# Refining a minibinder against a Streptomyces adenylyltransferase domain protein

The target is an aminoglycoside adenylyltransferase domain-containing protein from Streptomyces, possibly represented here by a single domain.

Target sequence: MIAASDTAKLLGAIRESVREHSDGEGHLADNRVLNGCRSVAFCCTQQWVAKRRAGRDVAAVSVEFRPLIEAAMQSFERPRSAAEPLPADAVREFLGWVGDRVEKAIGAAGA

The starting design is a minibinder of 78 residues: MSERARELLERKLGPNIRRRLQEFKVAAFNEEPGREMAKELLREFGDSPEVRDALIEFIRDNGGDFDAEEVVREALSS

Modelled complex:
Amino acid sequence: MIAASDTAKLLGAIRESVREHSDGEGHLADNRVLNGCRSVAFCCTQQWVAKRRAGRDVAAVSVEFRPLIEAAMQSFERPRSAAEPLPADAVREFLGWVGDRVEKAIGAAGA
Amino acid sequence: MSERARELLERKLGPNIRRRLQEFKVAAFNEEPGREMAKELLREFGDSPEVRDALIEFIRDNGGDFDAEEVVREALSS
């Protein structure tokens, strides 16, 4: 669905976003977790899917991160002003894991 | 709800927007390209409550770490 040149651009943007927000802080933590899910799904399937779909897909296969992702999806369904904070250590761990997968995908795409 | 918004946009904007929506999913990850997408669609198809709501939902579900309503509001003001 996404052309090869667009793939490289998207992976670069994903890497920058993960690096910028990897400390797990801020009121947009739910967005960061769900965008992390989108990034992992993209690395696996090469399809860029929406936050809700990606959250369900990754939560279904990741027992370790499922509680965090489910909390992020619950927060995401609330109005922006009612978003709930997520455990910063858990968010940081998840985004670190996402970053490792993105770096691997970038290396493979460059090869 | 995201599915309903997508159907509305596809119905009102025709088959060309379906291809453009795939490209916009990639572009919307960054705030400025997402704002430019919203401007383009609002100019081309009109600023109606129905179109505005569909764009907000699309950007919320497909965007990066930014406020979808603010992006659409900024697109309207420029």
């Amino acid at each position: 669905m996404i052309a090869a040149s667009d793939t490289a651009k998207l992976l670069g943007a994903i890497r920058e976003s993960v690096r910028e927000h990897s400390d797990g802080e801020g009121h947009l933590a739910d967005n960061r977790v769900l965008n992390g899910c989108r990034s992992v799904a993209f690395c696996c399937t090469q399809q860029w899917v929406a936050k809700r779909r990606a959250g369900r897909d990754v939560a279904a296969v990741s027992v370790e991160f499922r509680p965090l992702i489910e909390a992020a999806m619950q927060s995401f369904e609330r109005p922006r002003s009612a978003a709930e904070p997520l455990p910063a250590d858990a968010v940081r761990e998840f985004l670190g894991w996402v970053g490792d997968r993105v770096e691997k995908a970038i290396g493979a795409a460059g090869a | 709800m995201s599915e309903r918004a997508r159907e509305l946009l596809e119905r009102k904007l025709g088959p060309n927007i379906r291809r453009r929506l795939q490209e916009f999913k990639v572009a919307a990850f960054n705030e400025e390209p997402g704002r430019e997408m919203a401007k383009e669609l609002l100019r081309e198809f009109g600023d109606s409550p129905e179109v505005r709501d569909a764009l907000i939902e699309f950007i919320r579900d497909n965007g990066g770490d930014f406020d979808a309503e603010e992006v659409v509001r900024e697109a309207l003001s420029s």

The site on the target combines a nonpolar patch (L10, A13, I14, W48), a polar stretch around H21 and N35, and several basic residues, including R38, K51, R52 and R80. The binder meets it mainly with helix 2, the end of helix 4 and the following loop. All structures and binding outcomes here are computed predictions, not measurements. Each candidate is built from, and compared with, the best design so far, called the parent sequence.

## The end of helix 4

N62Q lengthens a binder side chain that rests against target A50, at a position whose backbone hydrogen-bonds to target R38. Predicted binding after N62Q is on par with that of the parent sequence, which is retained. The glutamine keeps both contacts and adds a side-chain hydrogen bond to R38, apparently of little net value.

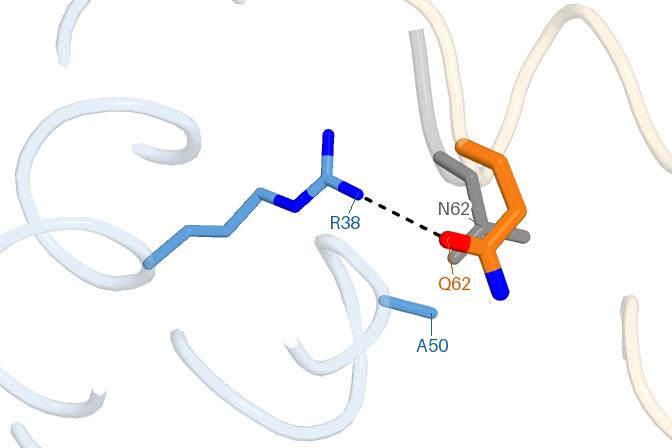
N62Q beside target R38 and A50, with the old side chain in gray, the new one in orange and target residues in blue. In every panel, a dashed line is a polar contact in that particular model; a bond that most other predictions lack is treated as absent in the text.

D61H replaces a binder aspartate that forms a salt bridge with target R52, touches A50 and hydrogen-bonds to the backbone of K51 and R52. The computed outcome is no real change in binding, so D61 stays. The histidine gives up the aspartate's contacts but packs against target F76, and the backbone-to-backbone bond with K51 survives. The salt bridge thus seems replaceable here, perhaps because the new packing compensates.

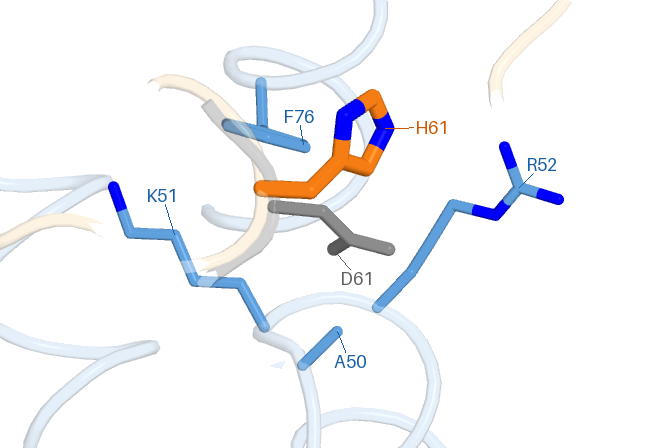
D61H with target A50, K51, R52 and F76.

D61N+N62T alters both binder positions, removing the charge paired with target R52 and putting a branched side chain next to A50. When the pair is modeled, the complex is destabilized, and the parent sequence stands. The candidate has no reliable placement on the target. Threonine may suit this helix end poorly, or asparagine may lose the salt bridge without compensation.

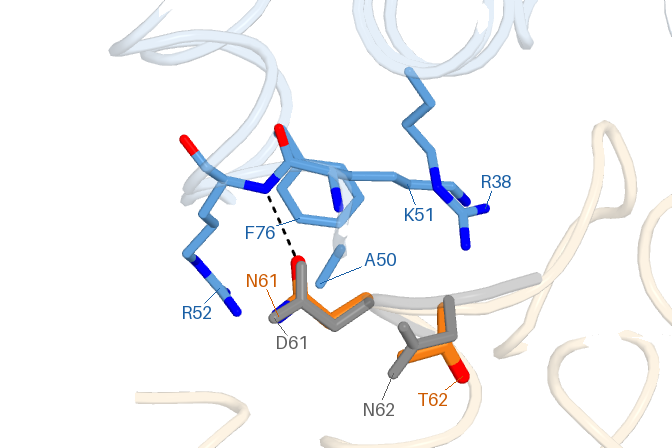
D61N+N62T with target R38, A50, K51, R52 and F76.

## The loop facing H21 and N35

R60K+D65M changes a binder arginine that packs on target F76 and hydrogen-bonds to the backbone of F76 and R78. It also replaces a loop aspartate that lies against target H21 and R32 and hydrogen-bonds to H21, N35 and the R32 backbone. The pair is predicted to make the binder far more potent, and this candidate becomes the parent sequence.

K60 keeps the F76 contacts but loses the bond to R78 and sits near the like-charged R52. M65 packs against target H21, N31, R32 and N35, while binder E69 now touches target P79. Methionine plausibly fills this spot without the cost of stripping water from a charge, though the gain cannot be assigned to either substitution alone.

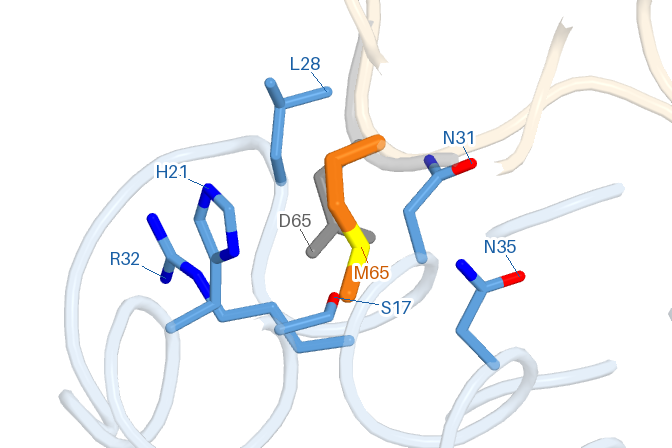
D65M with target H21, N31, R32 and N35.

E57K+M65R reverses the charge of a binder glutamate in helix 4 that pairs with target R52, and replaces the methionine nestled among H21, N31, R32 and N35. In the modeled complex, this variant binds much less favorably than the parent sequence and is dropped. It finds no dependable binding position. Both substitutions bring positive charge toward target arginines, so repulsion is a likely cause.

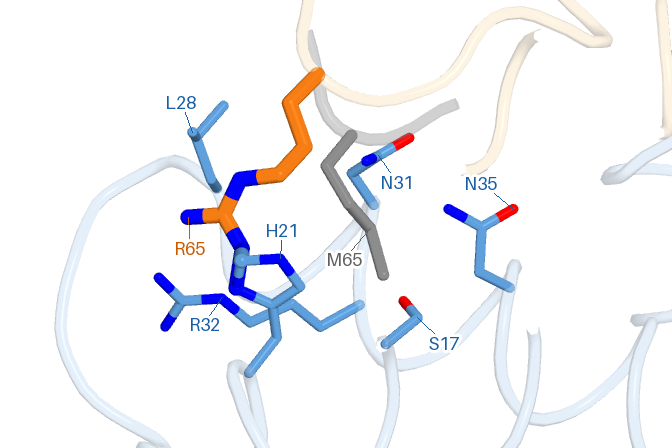
M65R with target H21, N31, R32 and N35.

## Helices 2 to 4 across the site

F29L shrinks the binder's helix 2 side chain that contacts target L10, I14 and W48. With this substitution, predicted affinity rises, and L29 enters the parent sequence. The leucine packs on target A13 and W48, and binder K25 gains hydrogen bonding to W48. A smaller hydrophobic group may let the helix settle better against the patch. Because it is the only substitution, the gain can be credited to it.

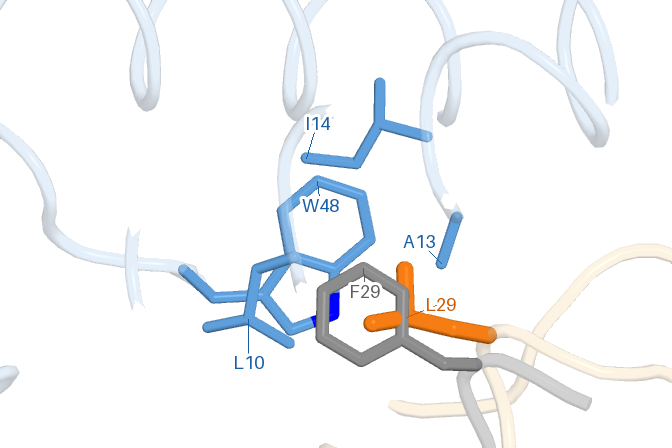
F29L with target L10, A13, I14 and W48.

E31Q+D61Y neutralizes two binder acids: E31 in helix 3, which only grazes target H21, and D61, which engages target A50, K51 and R52. Predicted binding after these substitutions is far worse than that of the parent sequence, so neither is kept. Q31 remains marginal, while Y61 packs on target R52, F76 and E77 and hydrogen-bonds to R52 and E77. However, R52 loses its salt bridges to both binder positions 57 and 61. Since histidine was tolerated at 61, the trouble may be the wider disturbance around R52, though E31Q could contribute.

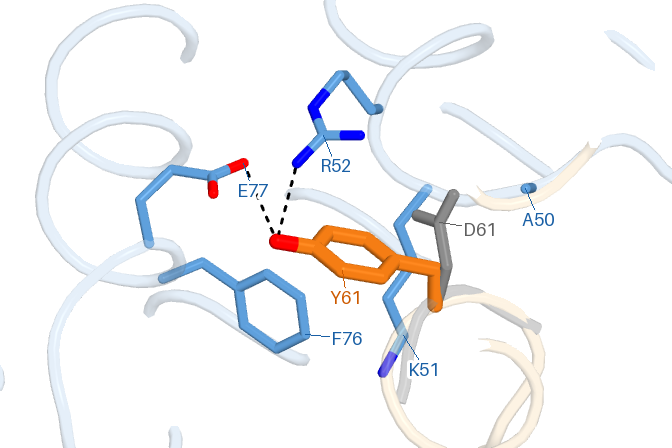
D61Y with target A50, K51, R52, F76 and E77.

## The loop and helix 5

M65D+E69P restores the binder's original aspartate where methionine touches target H21, R32 and N35. It also puts proline into helix 5, replacing a glutamate that packs on target P79 and R80 and hydrogen-bonds to the R80 backbone. The predicted outcome is a loss of binding, and the parent sequence is unchanged.

D65 recovers hydrogen bonds to H21 and N35, and binder D67 gains a salt bridge with R80. But P69 makes no lasting contact, and binder G64 loses its backbone bond to N35. The result fits a preference for methionine at 65, although proline could also account for it.

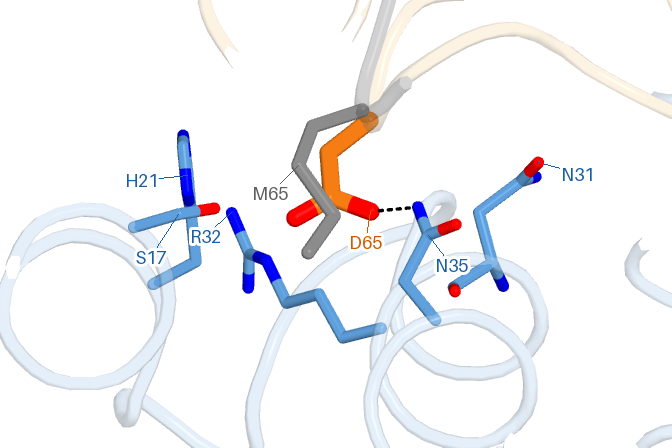
M65D with target H21, R32 and N35.

M65R+D67E swaps the same binder methionine for arginine and extends a loop aspartate that rests on target R80. When this candidate is modeled, the complex is strongly destabilized, and it is set aside. E67 forms a salt bridge with R80 and touches target L28. R65 hydrogen-bonds to and packs on H21, but no longer reaches R32 or N35. The lost packing and the added charge near R32 probably outweigh the new salt bridge.

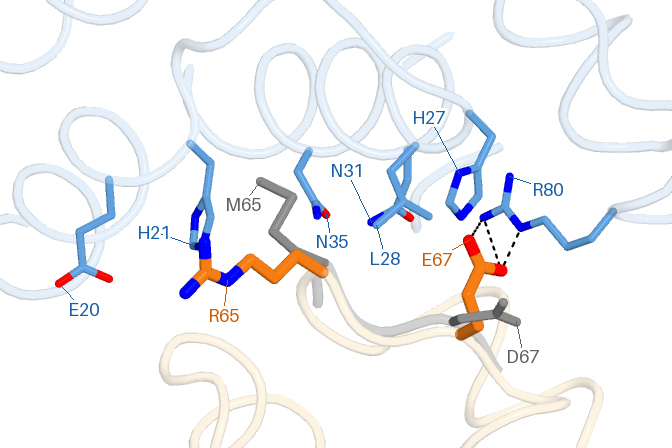
M65R+D67E with target H21, L28, N35 and R80.

## The W48 patch and the surface around R52

L29R+N62Q puts a charge in place of the binder leucine lying on target A13 and W48, and lengthens the asparagine beside A50 and R38. The model suggests a much less potent binder, and the parent sequence is kept. No trustworthy complex emerges. N62Q alone was neutral in the starting design, so suspicion falls on arginine, which is costly to bury against a nonpolar patch.

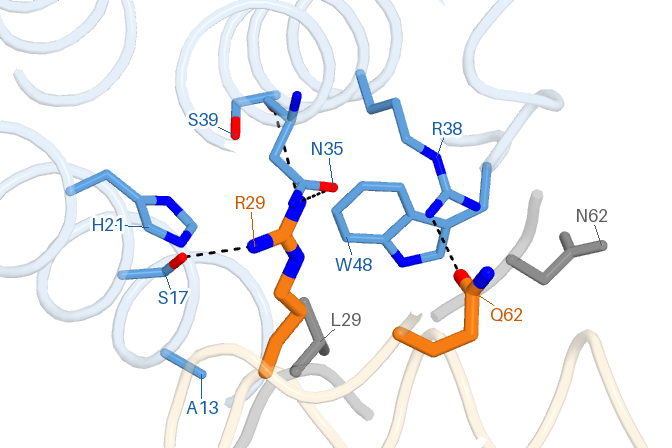
L29R+N62Q with target A13, N35, R38 and W48.

E57F+D61R replaces both binder acids that form salt bridges with target R52. This variant is computed to bind far less favorably than the parent sequence and goes no further. Its position on the target is uncertain, but the chemistry suggests an explanation: R52 is left without either acidic partner and faces another arginine.

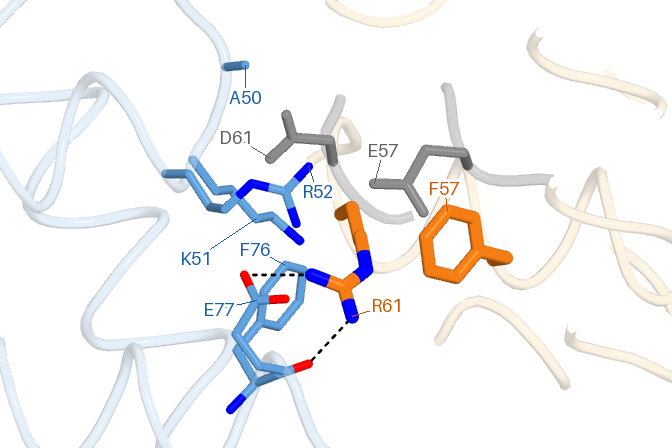
E57F+D61R with target A50, K51, R52, F76 and E77.

K60Q+M65K removes the binder lysine that contacts target F76 and puts a lysine where methionine meets H21, R32 and N35. With these changes, predicted affinity falls sharply, and both are discarded. The model cannot place the candidate with confidence. Lysine may share arginine's apparent mismatch at position 65, though glutamine could also disrupt the F76 contact.

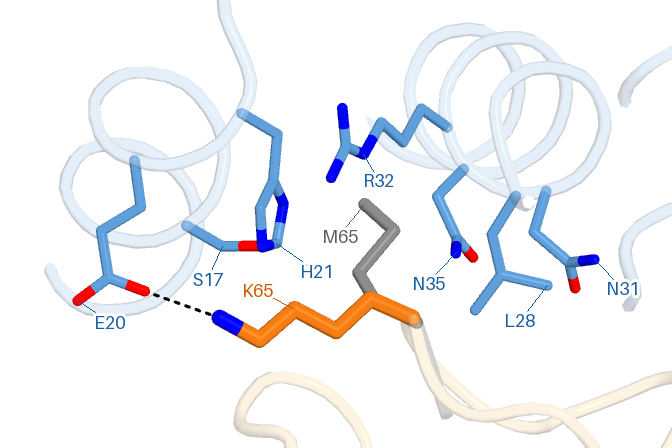
M65K with target H21, N31, R32 and N35.

D61G+M65R strips away the binder side chain that engages target A50, K51 and R52, and again substitutes arginine for the methionine beside R32. Predicted binding is far worse than that of the parent sequence, which remains in place. No convincing binding arrangement appears. Glycine offers no side-chain contacts and may loosen helix 4, adding to the suspected charge conflict at 65.

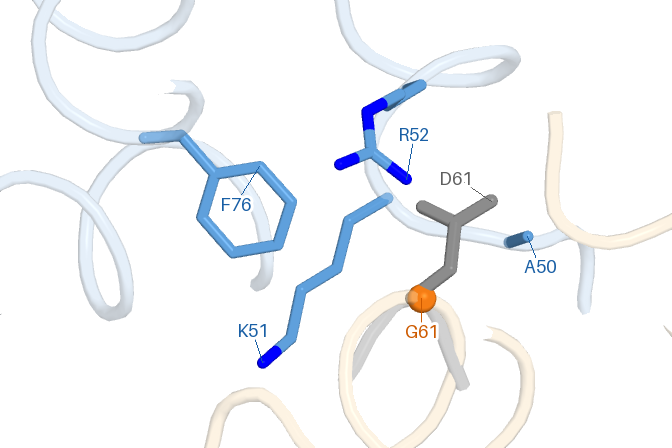
D61G with target A50, K51, R52 and F76, shown with the variant laid onto the earlier design's pose.

## The rim of the interface

E31K+E57N changes the binder glutamate that brushes target H21 and the one that pairs with R52. The modeled outcome is a loss of binding, so both glutamates stay. K31 makes no consistent contact, and N57 only skims R52. The missing salt bridge may be responsible, as may the shift toward positive charge opposite a basic site.

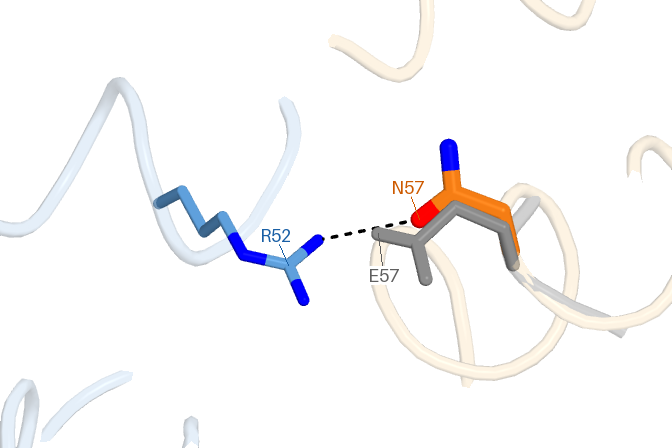
E57N with target R52.

A28S+P33I alters binder positions in helices 2 and 3, neither of which has a steady contact with the target. When the pair is modeled, the complex is stabilized, and this candidate becomes the parent sequence. The new residues also stay clear of the target. Elsewhere, binder L29 gains contact with target I14, and binder D67 reaches target H27 and L28, while binder K25 loses a hydrogen bond to the W48 backbone. A subtle shift in the binder's helices is possible, but the contacts do not establish the cause or which substitution matters.

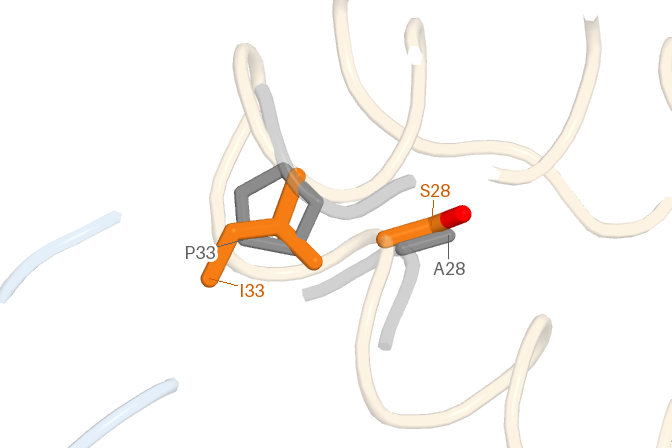
A28S+P33I, with no target residue close enough to be drawn.

N16D adds a negative charge in binder helix 2, where the asparagine has no stable target contact. It is expected to leave the binder about equally potent, and it is not adopted. The aspartate likewise makes no steady contact, suggesting that extra negative charge does little without a partner nearby.

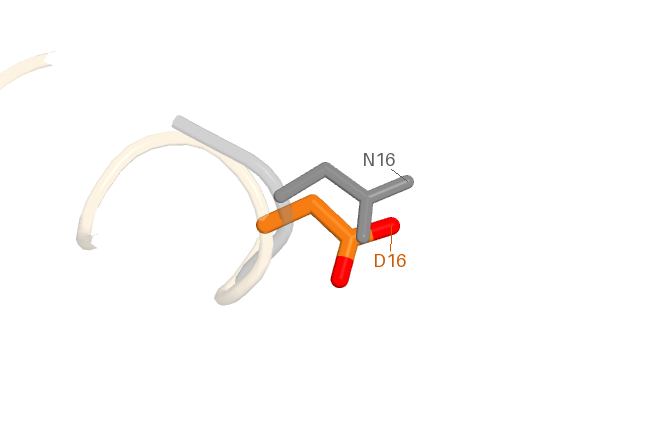
N16D, with no target residue close enough to be drawn.

## The whole interface

The best design carries A28S+F29L+P33I+R60K+D65M. It is predicted to bind far better than the starting design, with a confidently modeled interface.

Final sequence: MSERARELLERKLGPNIRRRLQEFKVASLNEEIGREMAKELLREFGDSPEVRDALIEFIKDNGGMFDAEEVVREALSS

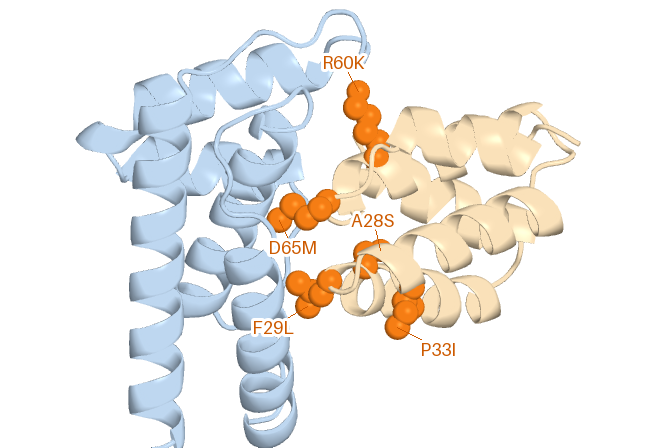
The final complex, with the target in pale blue, the binder in pale orange and side chains that differ from the start as orange spheres.

The predictions favor a medium-sized hydrophobic residue at binder position 29, against target A13, I14 and W48, with leucine preferred to phenylalanine. At binder position 65, they favor methionine against target H21, R32 and N35, together with lysine at 60 against F76, a pair introduced jointly.

Binder E57 and D61 supply acidic partners for target R52, although histidine at 61 was tolerated in the starting design. Binder residues 60 to 64 use their backbone to hydrogen-bond with target N35, R38 and K51, which argues for preserving this turn and its glycines. Position 62 accepts asparagine or glutamine, and binder D67 and E69 extend the interface to target H27, L28, P79 and R80.

The main thing to avoid is new positive charge at binder positions 29, 31, 57, 61 or 65. Every such candidate lost predicted binding, though each also carried another substitution. Added hydrogen bonds or salt bridges are no guarantee of a predicted gain, particularly when existing contacts are sacrificed, while positions just outside the interface can be worth exploring.